The target was the DUF7793 domain-containing protein from an Anaerolineales bacterium, and the binder was a nanobody. The sequence shown for the target may be one domain of it. Residues are numbered sequentially along each chain as shown, not by an antibody numbering scheme.

Target sequence: MPELTETSYGRIYQHDNGIIYIHVNDNVSLDLPDAIQIVADIRAFDSSGKARLLVVQGANNDMSFAAQTHLSKAKVLECFALVVQSRLQAEVAQFFVNLMKMFRSSFEMRIFYQLIPAETWLTQFHE

Starting nanobody sequence: QVQLQESGGGLVQAGGSLRLSCAASGNISSNDIMGWYRQAPGKEREFVAAINSEGITNYADSVKGRFTISRDNAKNTVYLQMNSLKPEDTAVYYCASLQRDYWGQGTQVTVSS

A model of the two together, with the target as the first chain:
Amino acid sequence: MPELTETSYGRIYQHDNGIIYIHVNDNVSLDLPDAIQIVADIRAFDSSGKARLLVVQGANNDMSFAAQTHLSKAKVLECFALVVQSRLQAEVAQFFVNLMKMFRSSFEMRIFYQLIPAETWLTQFHE
Amino acid sequence: QVQLQESGGGLVQAGGSLRLSCAASGNISSNDIMGWYRQAPGKEREFVAAINSEGITNYADSVKGRFTISRDNAKNTVYLQMNSLKPEDTAVYYCASLQRDYWGQGTQVTVSS
């Protein structure tokens, strides 16, 4: 069973396949300290700088611009799959994609509506 | 309890302009993303424009260059400036809080040829 870490932003663990999973809490506002902790937690599970991350979005939450900026500049990932539950969450996620392009992020991000396609993309990711 | 109230709709000739306003009341998060959607008769509700807390915007391709979304955080108000209006812009326009899933009642925009 993967070791689960409970945090203020949600739950994080690394699966046997090497993918790091984050399940974001419902009803939270995430700020810069949360973003700093997320990056530190990812690095603790995978120090390569090329972690593969799967995030399951929670309901009714948001993230400050400072937090988004910190995550978009992070140097700990090579790819990031976000699993969303609605079209509105997908529209919100498009702002993150645009911010990543603005800051020329070192990782690729994709949005999915289902867990299995997200996992498939991450396991098959090359480069 | 958040309520969104649209205003500024109406009848306008093709090529004309309208400015929609959306006033938010209640405890809306300063991190929220606000947007405009529209629904024409017999069609699905479609995305028009959205703006985040820092003023970064996203637009549907069909309105780029013609519509401008803006916000006044001090007044909790979002605006949609609509220029070069076309008959195909005729719809009920809805203001939305995208991260919190709140919707206004809608305001009618009718563009005559």

Structures and outcomes alike were computed, not measured: each effect on binding was judged from how a structure prediction model scored the modelled interface.

### D101E in CDR3

The first design carried D101E, which lengthened an acidic side chain in CDR3 by one carbon and kept its negative charge. Predicted binding was stronger than for the starting sequence. D101 had only lain against L88 of the target. E101 kept that contact and added a hydrogen bond to target S86, probably because the longer side chain had more reach. Elsewhere in CDR3, binder Q99 gained a hydrogen bond to the backbone of target M63, and R100 came into contact with N61. D101E was carried forward into the parent sequence.

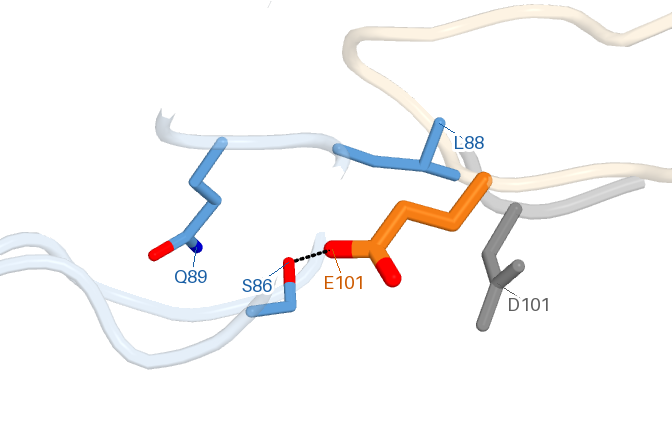
Close-up of D101E, with the old side chain in gray, the new one in orange and target residues S86, L88 and Q89 in blue. The close-ups each come from a single predicted structure, whose polar contacts are dashed; the discussion ignores those that don't recur across predictions.

### N31V in CDR1

The next design replaced a polar CDR1 side chain with a branched hydrophobic one, N31V. Predicted binding was weaker than for the parent sequence. N31 had hydrogen-bonded to target D62 and touched M63 and S64 beside it, whereas V31 kept no steady contact with the target. Valine's side chain cannot form hydrogen bonds, which probably suited it poorly to a neighbor as polar as D62. The hydrogen bonds from S29 to D62, R100 to N60 and E101 to S86 were also lost, despite a few new contacts elsewhere. N31 was retained.

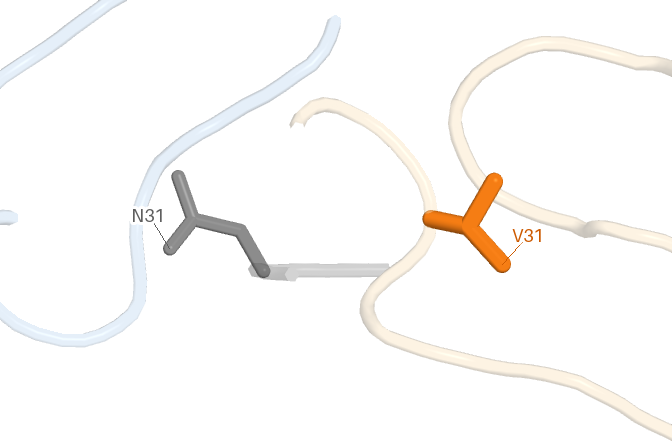
Close-up of N31V, with the earlier binder laid onto the new pose and no target residue close enough to be drawn.

### R100G in CDR3

R100G removed a long, positively charged side chain from CDR3 and left only a hydrogen in its place. The modelled interface deteriorated severely. In the parent sequence, R100 had formed a salt bridge with target D62, hydrogen bonds to S29 and N60, and further contacts with N60 and N61. G100 made no steady contact with the target. The likely reason is simple: glycine has no side chain with which to replace any of these interactions. A new hydrogen bond from binder N58 to target N98 did not make up for the loss, and R100 stayed.

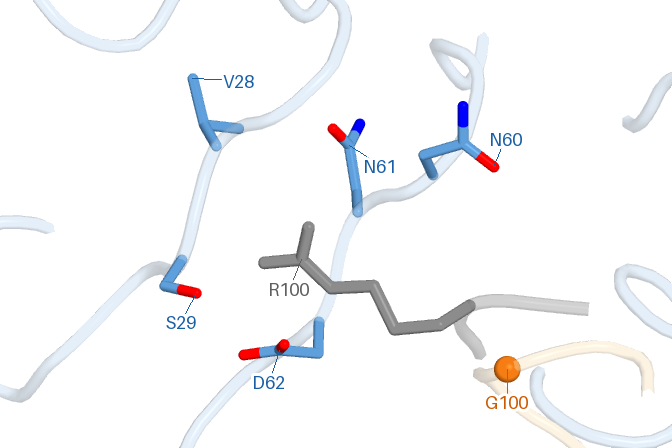
Close-up of R100G, with target residues V28, S29, N60, N61 and D62 drawn.

### I56M in CDR2

In CDR2, I56M exchanged a branched hydrophobic side chain for a longer, unbranched one. Predicted binding was stronger than for the parent sequence. I56 had touched target F65 and F95; M56 kept F65 and reached L99, though its contact with F95 was no longer registered. Methionine's length and flexibility may have helped it to fit among these hydrophobic residues. In CDR3, L98 gained contacts with L88 and E91, and E101 gained a hydrogen bond to Q89, so the improvement cannot be assigned to the new side chain's own contacts alone. I56M joined the parent sequence.

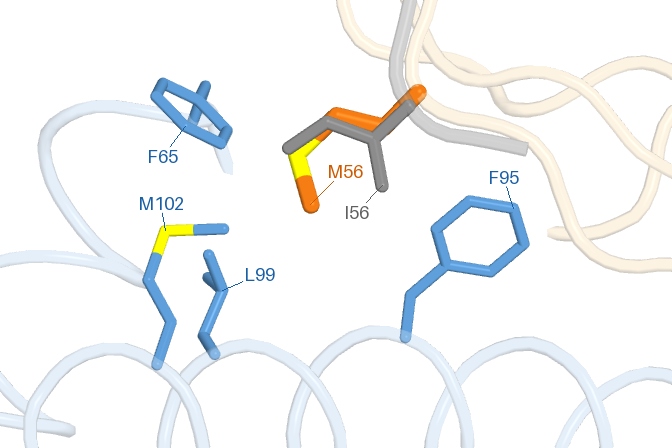
Close-up of I56M, with target residues F65, F95, L99 and M102 drawn.

### N58D in CDR2

N58D turned a neutral amide in CDR2 into a negatively charged carboxylate of almost the same size. The modelled interface improved. N58 had lain against target F95, and D58 kept that contact while also touching E91. This second contact placed two negative charges near each other, which would ordinarily be unfavorable. Two hydrogen bonds, from R100 to the backbone of V28 and from E101 to Q89, disappeared as well. The listed contacts therefore do not explain the gain. The parent sequence now carried D58 together with E101 and M56.

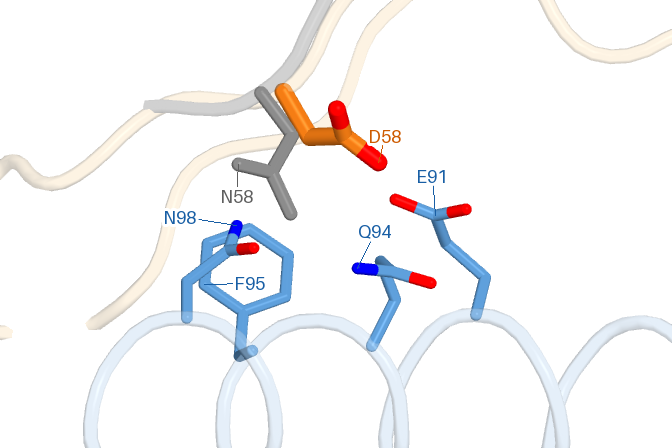
Close-up of N58D, with target residues E91, Q94, F95 and N98 drawn.

### I33F in CDR1

I33F put a larger, aromatic side chain at a hydrophobic position in CDR1. Predicted binding was far weaker than for the parent sequence. On paper little had changed at the position itself, since I33 and F33 both touched target V92 and F95. The one recorded loss was a hydrogen bond between R100 and N60. Phenylalanine's extra bulk may have been hard to accommodate here, but the contacts alone do not account for so large a drop. I33 was kept.

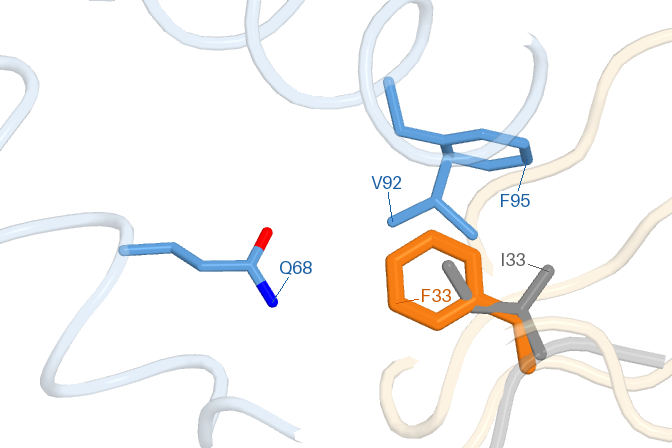
Close-up of I33F, with target residues Q68, V92 and F95 drawn.

### E101D in CDR3

This design returned position 101 to its original residue, now with M56 and D58 present. With E101D, predicted binding was weaker than for the parent sequence. E101 had hydrogen-bonded to target S86 and rested on L88; D101 lost the hydrogen bond and only grazed L88. The shorter side chain probably could not reach as far, in keeping with the effect of the opposite change. The hydrogen bond from the backbone of R45 to target R87 was lost too. Glutamate remained at position 101.

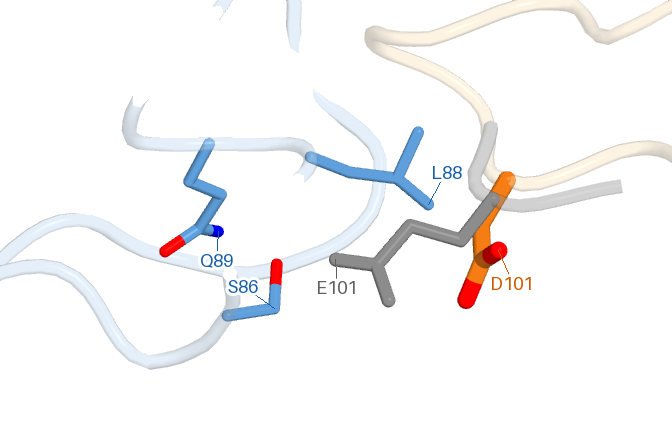
Close-up of E101D, with target residues S86, L88 and Q89 drawn.

### R100Y in CDR3

R100Y replaced the charged arginine with an uncharged aromatic residue that carries a hydroxyl group. Predicted binding was about the same as for the parent sequence. R100 had paired its charge with target D62 and hydrogen-bonded to N60. Y100 gave up the salt bridge and the hydrogen bonds to N60, but it hydrogen-bonded to D62 and lay against both residues. Tyrosine's size and polar hydroxyl may have compensated for the missing charge. L98 lost its contact with L88. With no predicted gain, R100 was left in place.

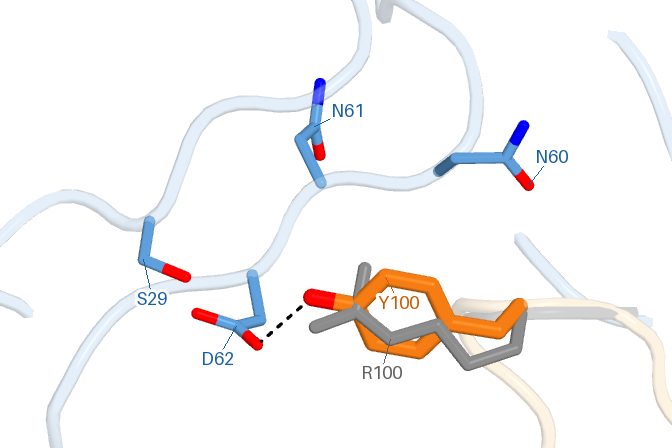
Close-up of R100Y, with target residues S29, N60, N61 and D62 drawn.

### S29H in CDR1

S29H exchanged a small hydroxyl side chain in CDR1 for a bulkier imidazole ring. The modelled interface deteriorated. S29 had hydrogen-bonded to target D62. H29 instead hydrogen-bonded to the backbone of target L30 and S64 and touched D31 and S64. These were real additions, but binder N31 lost its hydrogen bond to D62 and its contact with M63. The larger ring may have displaced the neighboring loop contacts, at a cost that new ones from binder D32 and M56 did not cover. S29 was retained.

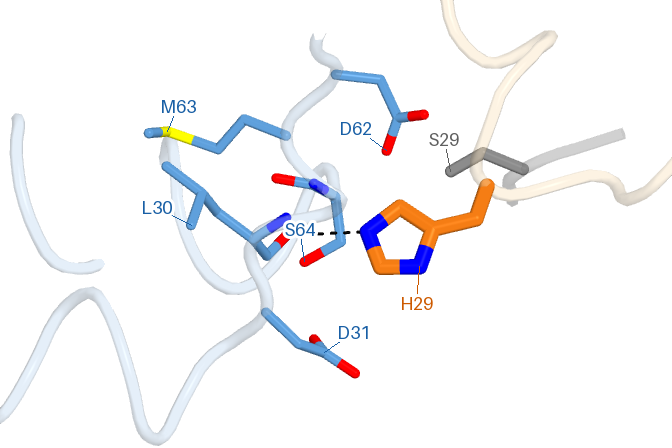
Close-up of S29H, with the earlier binder laid onto the new pose and target residues L30, D31, D62, M63 and S64 drawn.

### D58T in CDR2

At position 58, D58T replaced the acidic side chain with a neutral, branched one bearing a hydroxyl. Predicted binding was far weaker than for the parent sequence. D58 had touched target E91 and F95, while T58 kept only F95. The change removed the proximity of like charges at E91, yet the prediction did not benefit. L98 also lost its contact with E91, and R100 lost its hydrogen bond to N60. These wider losses may have contributed, but the contacts give no clear reason for the preference for aspartate. D58 stayed.

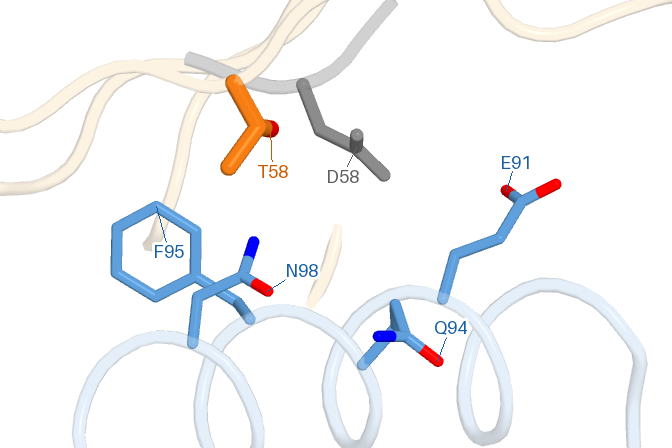
Close-up of D58T, with target residues E91, Q94, F95 and N98 drawn.

### T57D in CDR2

T57D introduced a negative charge one position earlier in CDR2. Predicted binding was weaker than for the parent sequence. Neither T57 nor D57 did more than skim target F95, so the direct contact was essentially unchanged. R100 even gained a hydrogen bond to the backbone of V28. The contacts do not explain the decline, although a charged group beside an aromatic residue offers no obvious advantage. T57 was kept.

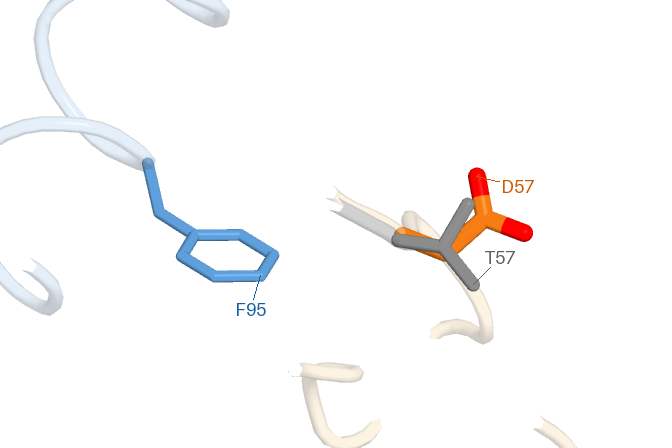
Close-up of T57D, with target residue F95 drawn.

### E101M in CDR3

E101M exchanged the acidic side chain for an uncharged, hydrophobic one of similar length. The modelled interface deteriorated severely, and the model did not settle on a reliable placement for the binder. E101 had combined a hydrogen bond to target S86 with contact against L88. Methionine could in principle have suited L88, but it lacks the carboxylate needed to replace the polar interaction with S86, which is a plausible reason for the decline. E101 remained.

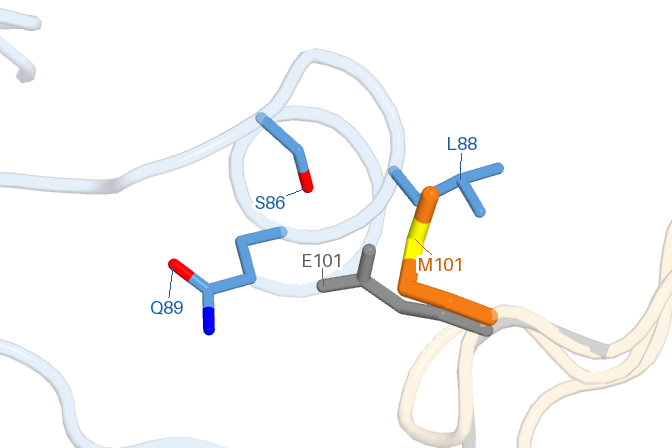
Close-up of E101M, with the variant laid onto the earlier design's pose and target residues S86, L88 and Q89 drawn.

### L98N in CDR3

L98N put a polar amide in place of a hydrophobic side chain in CDR3. Predicted binding was far weaker than for the parent sequence, again without a trustworthy pose. L98 had sat against target L88, E91 and V92. Asparagine is more polar and was probably a poor match for the hydrophobic surfaces of L88 and V92. L98 was retained.

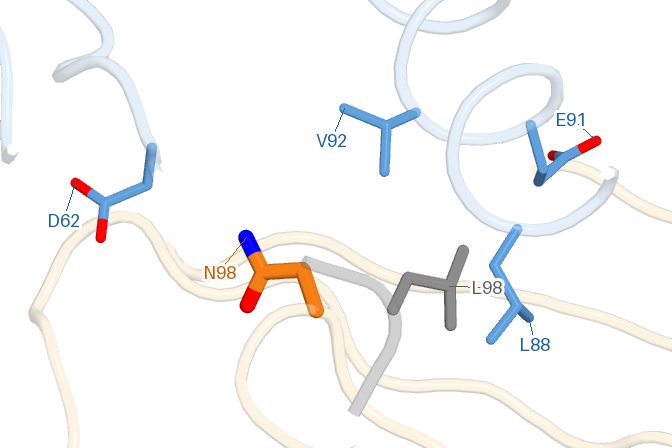
Close-up of L98N, with the variant laid onto the earlier design's pose and target residues D62, L88, E91 and V92 drawn.

### A50D in CDR2

A50D replaced a small, nonpolar side chain in CDR2 with a larger, negatively charged one. The modelled interface became far worse, and the binder's placement was uncertain. A50 had touched target F95. A charged carboxylate was probably ill suited to that aromatic surface, and its added size may have been a further burden. A50 was kept.

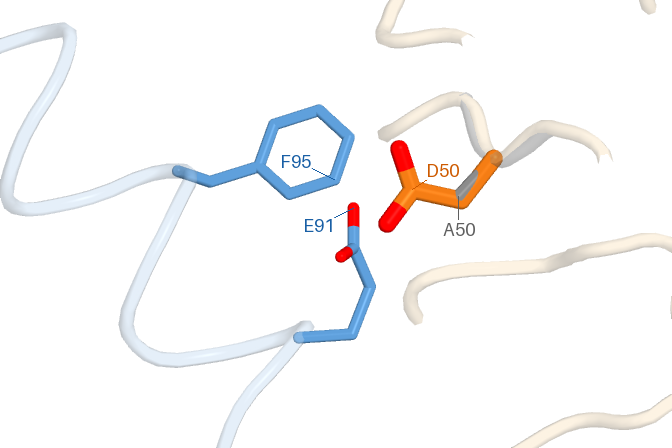
Close-up of A50D, with the variant laid onto the earlier design's pose and target residues E91 and F95 drawn.

### L98I in CDR3

L98I was a subtle change, moving the branch point of a hydrophobic side chain without altering its size. Predicted binding was nevertheless far weaker than for the parent sequence. L98 had reached target L88, E91 and V92, but I98 touched only L88. Hydrophobicity was preserved, so the difference in shape was the likelier cause. A50 gained a contact with E91, while R100 lost its hydrogen bond to N60. Leucine stayed at position 98.

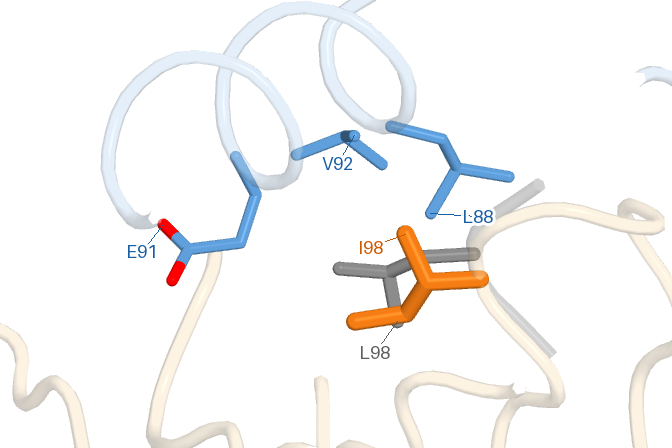
Close-up of L98I, with target residues L88, E91 and V92 drawn.

### R100K in CDR3

R100K retained the positive charge at position 100 but exchanged arginine's broad, flat end group for a single amine. Predicted binding was far weaker than for the parent sequence. K100 preserved the salt bridge with target D62 and the contact with N60, but not the hydrogen bonds to N60. Charge alone was therefore not enough; a broad end group, as in arginine or tyrosine, may matter more. The hydrogen bonds from N31 to D62 and from the backbone of R45 to R87 were also lost. R100 was retained.

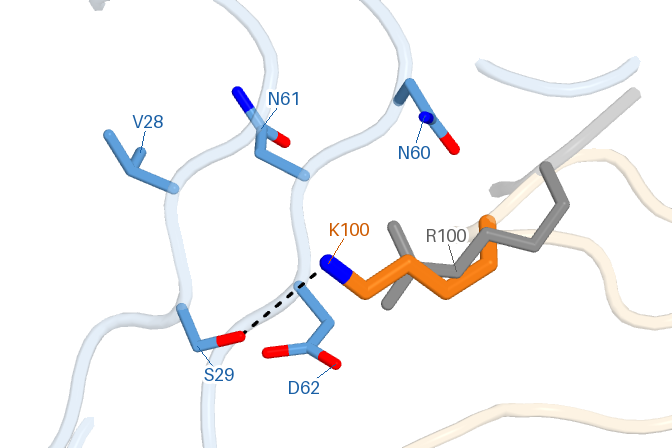
Close-up of R100K, with target residues V28, S29, N60, N61 and D62 drawn.

### L98D in CDR3

L98D placed a negative charge at the same CDR3 position. The modelled interface deteriorated severely and no dependable pose emerged. Where L98 had lain against target L88, E91 and V92, aspartate would have brought a charged group to hydrophobic residues and to an acidic one. Both are plausible reasons for the result. L98 stayed.

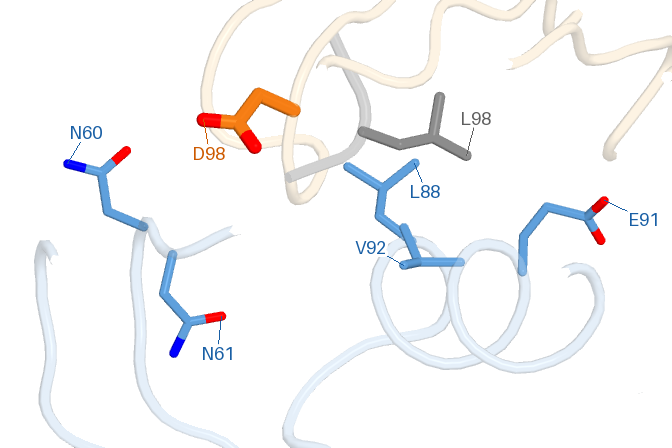
Close-up of L98D, with the variant laid onto the earlier design's pose and target residues N60, N61, L88, E91 and V92 drawn.

### L98P in CDR3

L98P substituted a compact, ring-shaped side chain that also restricts the backbone. Predicted binding was weaker than for the parent sequence. P98 still touched target L88 and V92 but lost E91. S29 lost its hydrogen bond to D62, and Q99 its contact there, while Y37 gained a hydrogen bond to E91. Proline's smaller side chain probably filled the site less well than leucine. L98 was kept.

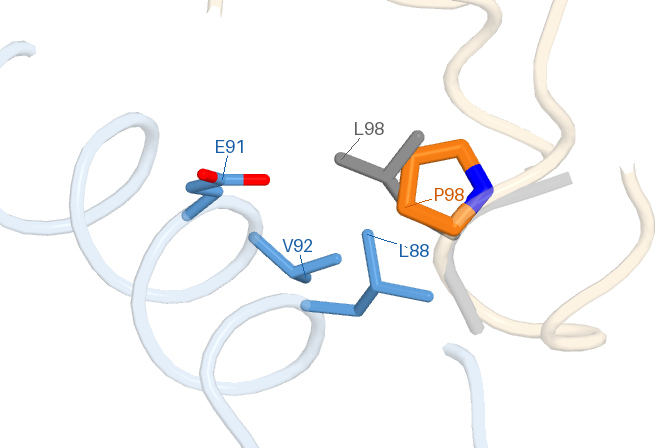
Close-up of L98P, with target residues L88, E91 and V92 drawn.

### N31D in CDR1

N31D replaced the CDR1 amide with a carboxylate of similar size. Predicted binding was far weaker than for the parent sequence. N31 had hydrogen-bonded to target D62 and touched M63 and S64, but D31 kept only the contact with S64. Repulsion between two negative charges would account for the lost interaction with D62. New contacts from M56 to N98 and M102 did not offset it, and N31 was retained.

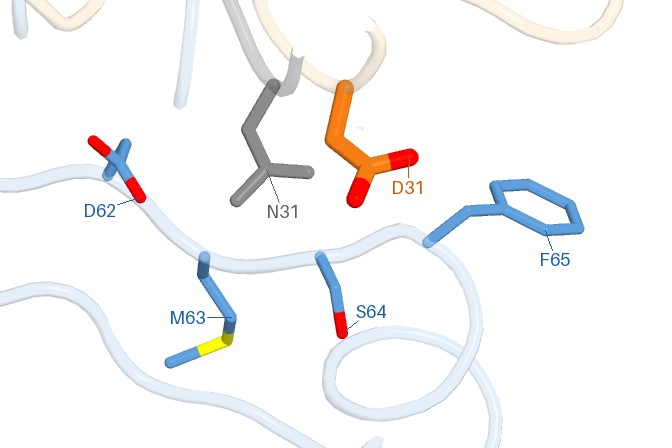
Close-up of N31D, with target residues D62, M63, S64 and F65 drawn.

### The final sequence

The best design overall combined D101E, I56M and N58D. Its predicted binding was far stronger than that of the starting sequence, and its modelled interface was confident.

Final nanobody sequence: QVQLQESGGGLVQAGGSLRLSCAASGNISSNDIMGWYRQAPGKEREFVAAINSEGMTDYADSVKGRFTISRDNAKNTVYLQMNSLKPEDTAVYYCASLQREYWGQGTQVTVSS

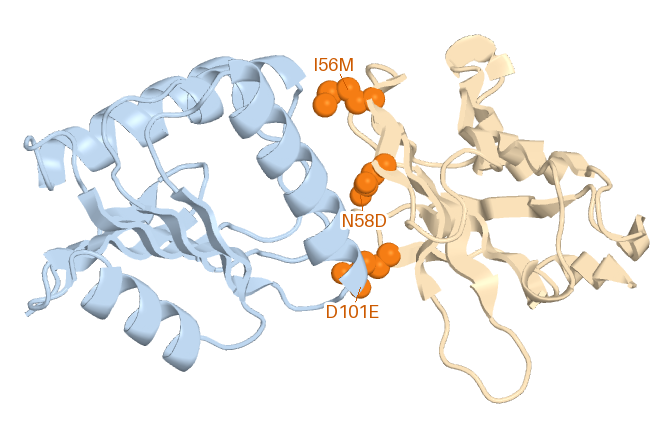
The whole final complex, with the target in pale blue, the binder in pale orange and the side chains that differ from the start shown as orange spheres.

### What this target wants from a binder

The predictions favored a binder that combined a closely fitted hydrophobic center with polar contacts around it. At the center, L98 met target L88, E91 and V92. Leucine was preferred to every replacement tried, including the similarly hydrophobic isoleucine, so shape appeared to matter as well as polarity. I33 and A50 faced the same helical surface, around V92 and F95. There the predictions disfavored a bulkier aromatic at position 33 and a charge at position 50. Methionine was favored over isoleucine at position 56, near F65, F95 and L99.

The polar contacts centered on target D62 and N60. Position 31 favored a neutral side chain able to hydrogen-bond to D62; valine lost that ability, and aspartate added a like charge. S29 was preferred to the larger histidine. Position 100 needed a substantial side chain with polar capacity: arginine and tyrosine were predicted to be equivalent, while lysine showed that positive charge was not sufficient. At position 101, glutamate offered both the reach and the polarity to engage S86 beside L88, which neither aspartate nor methionine matched.

Position 58 calls for more caution. Aspartate was favored over both asparagine and threonine despite its closeness to E91, and the contacts do not show why. That preference did not extend to neighboring position 57, where aspartate was disfavored. On these predictions, a new binder should keep the leucine contact at the center, avoid acidic groups facing D62 or the hydrophobic helix surface, and treat D58 as a local exception, not a general rule.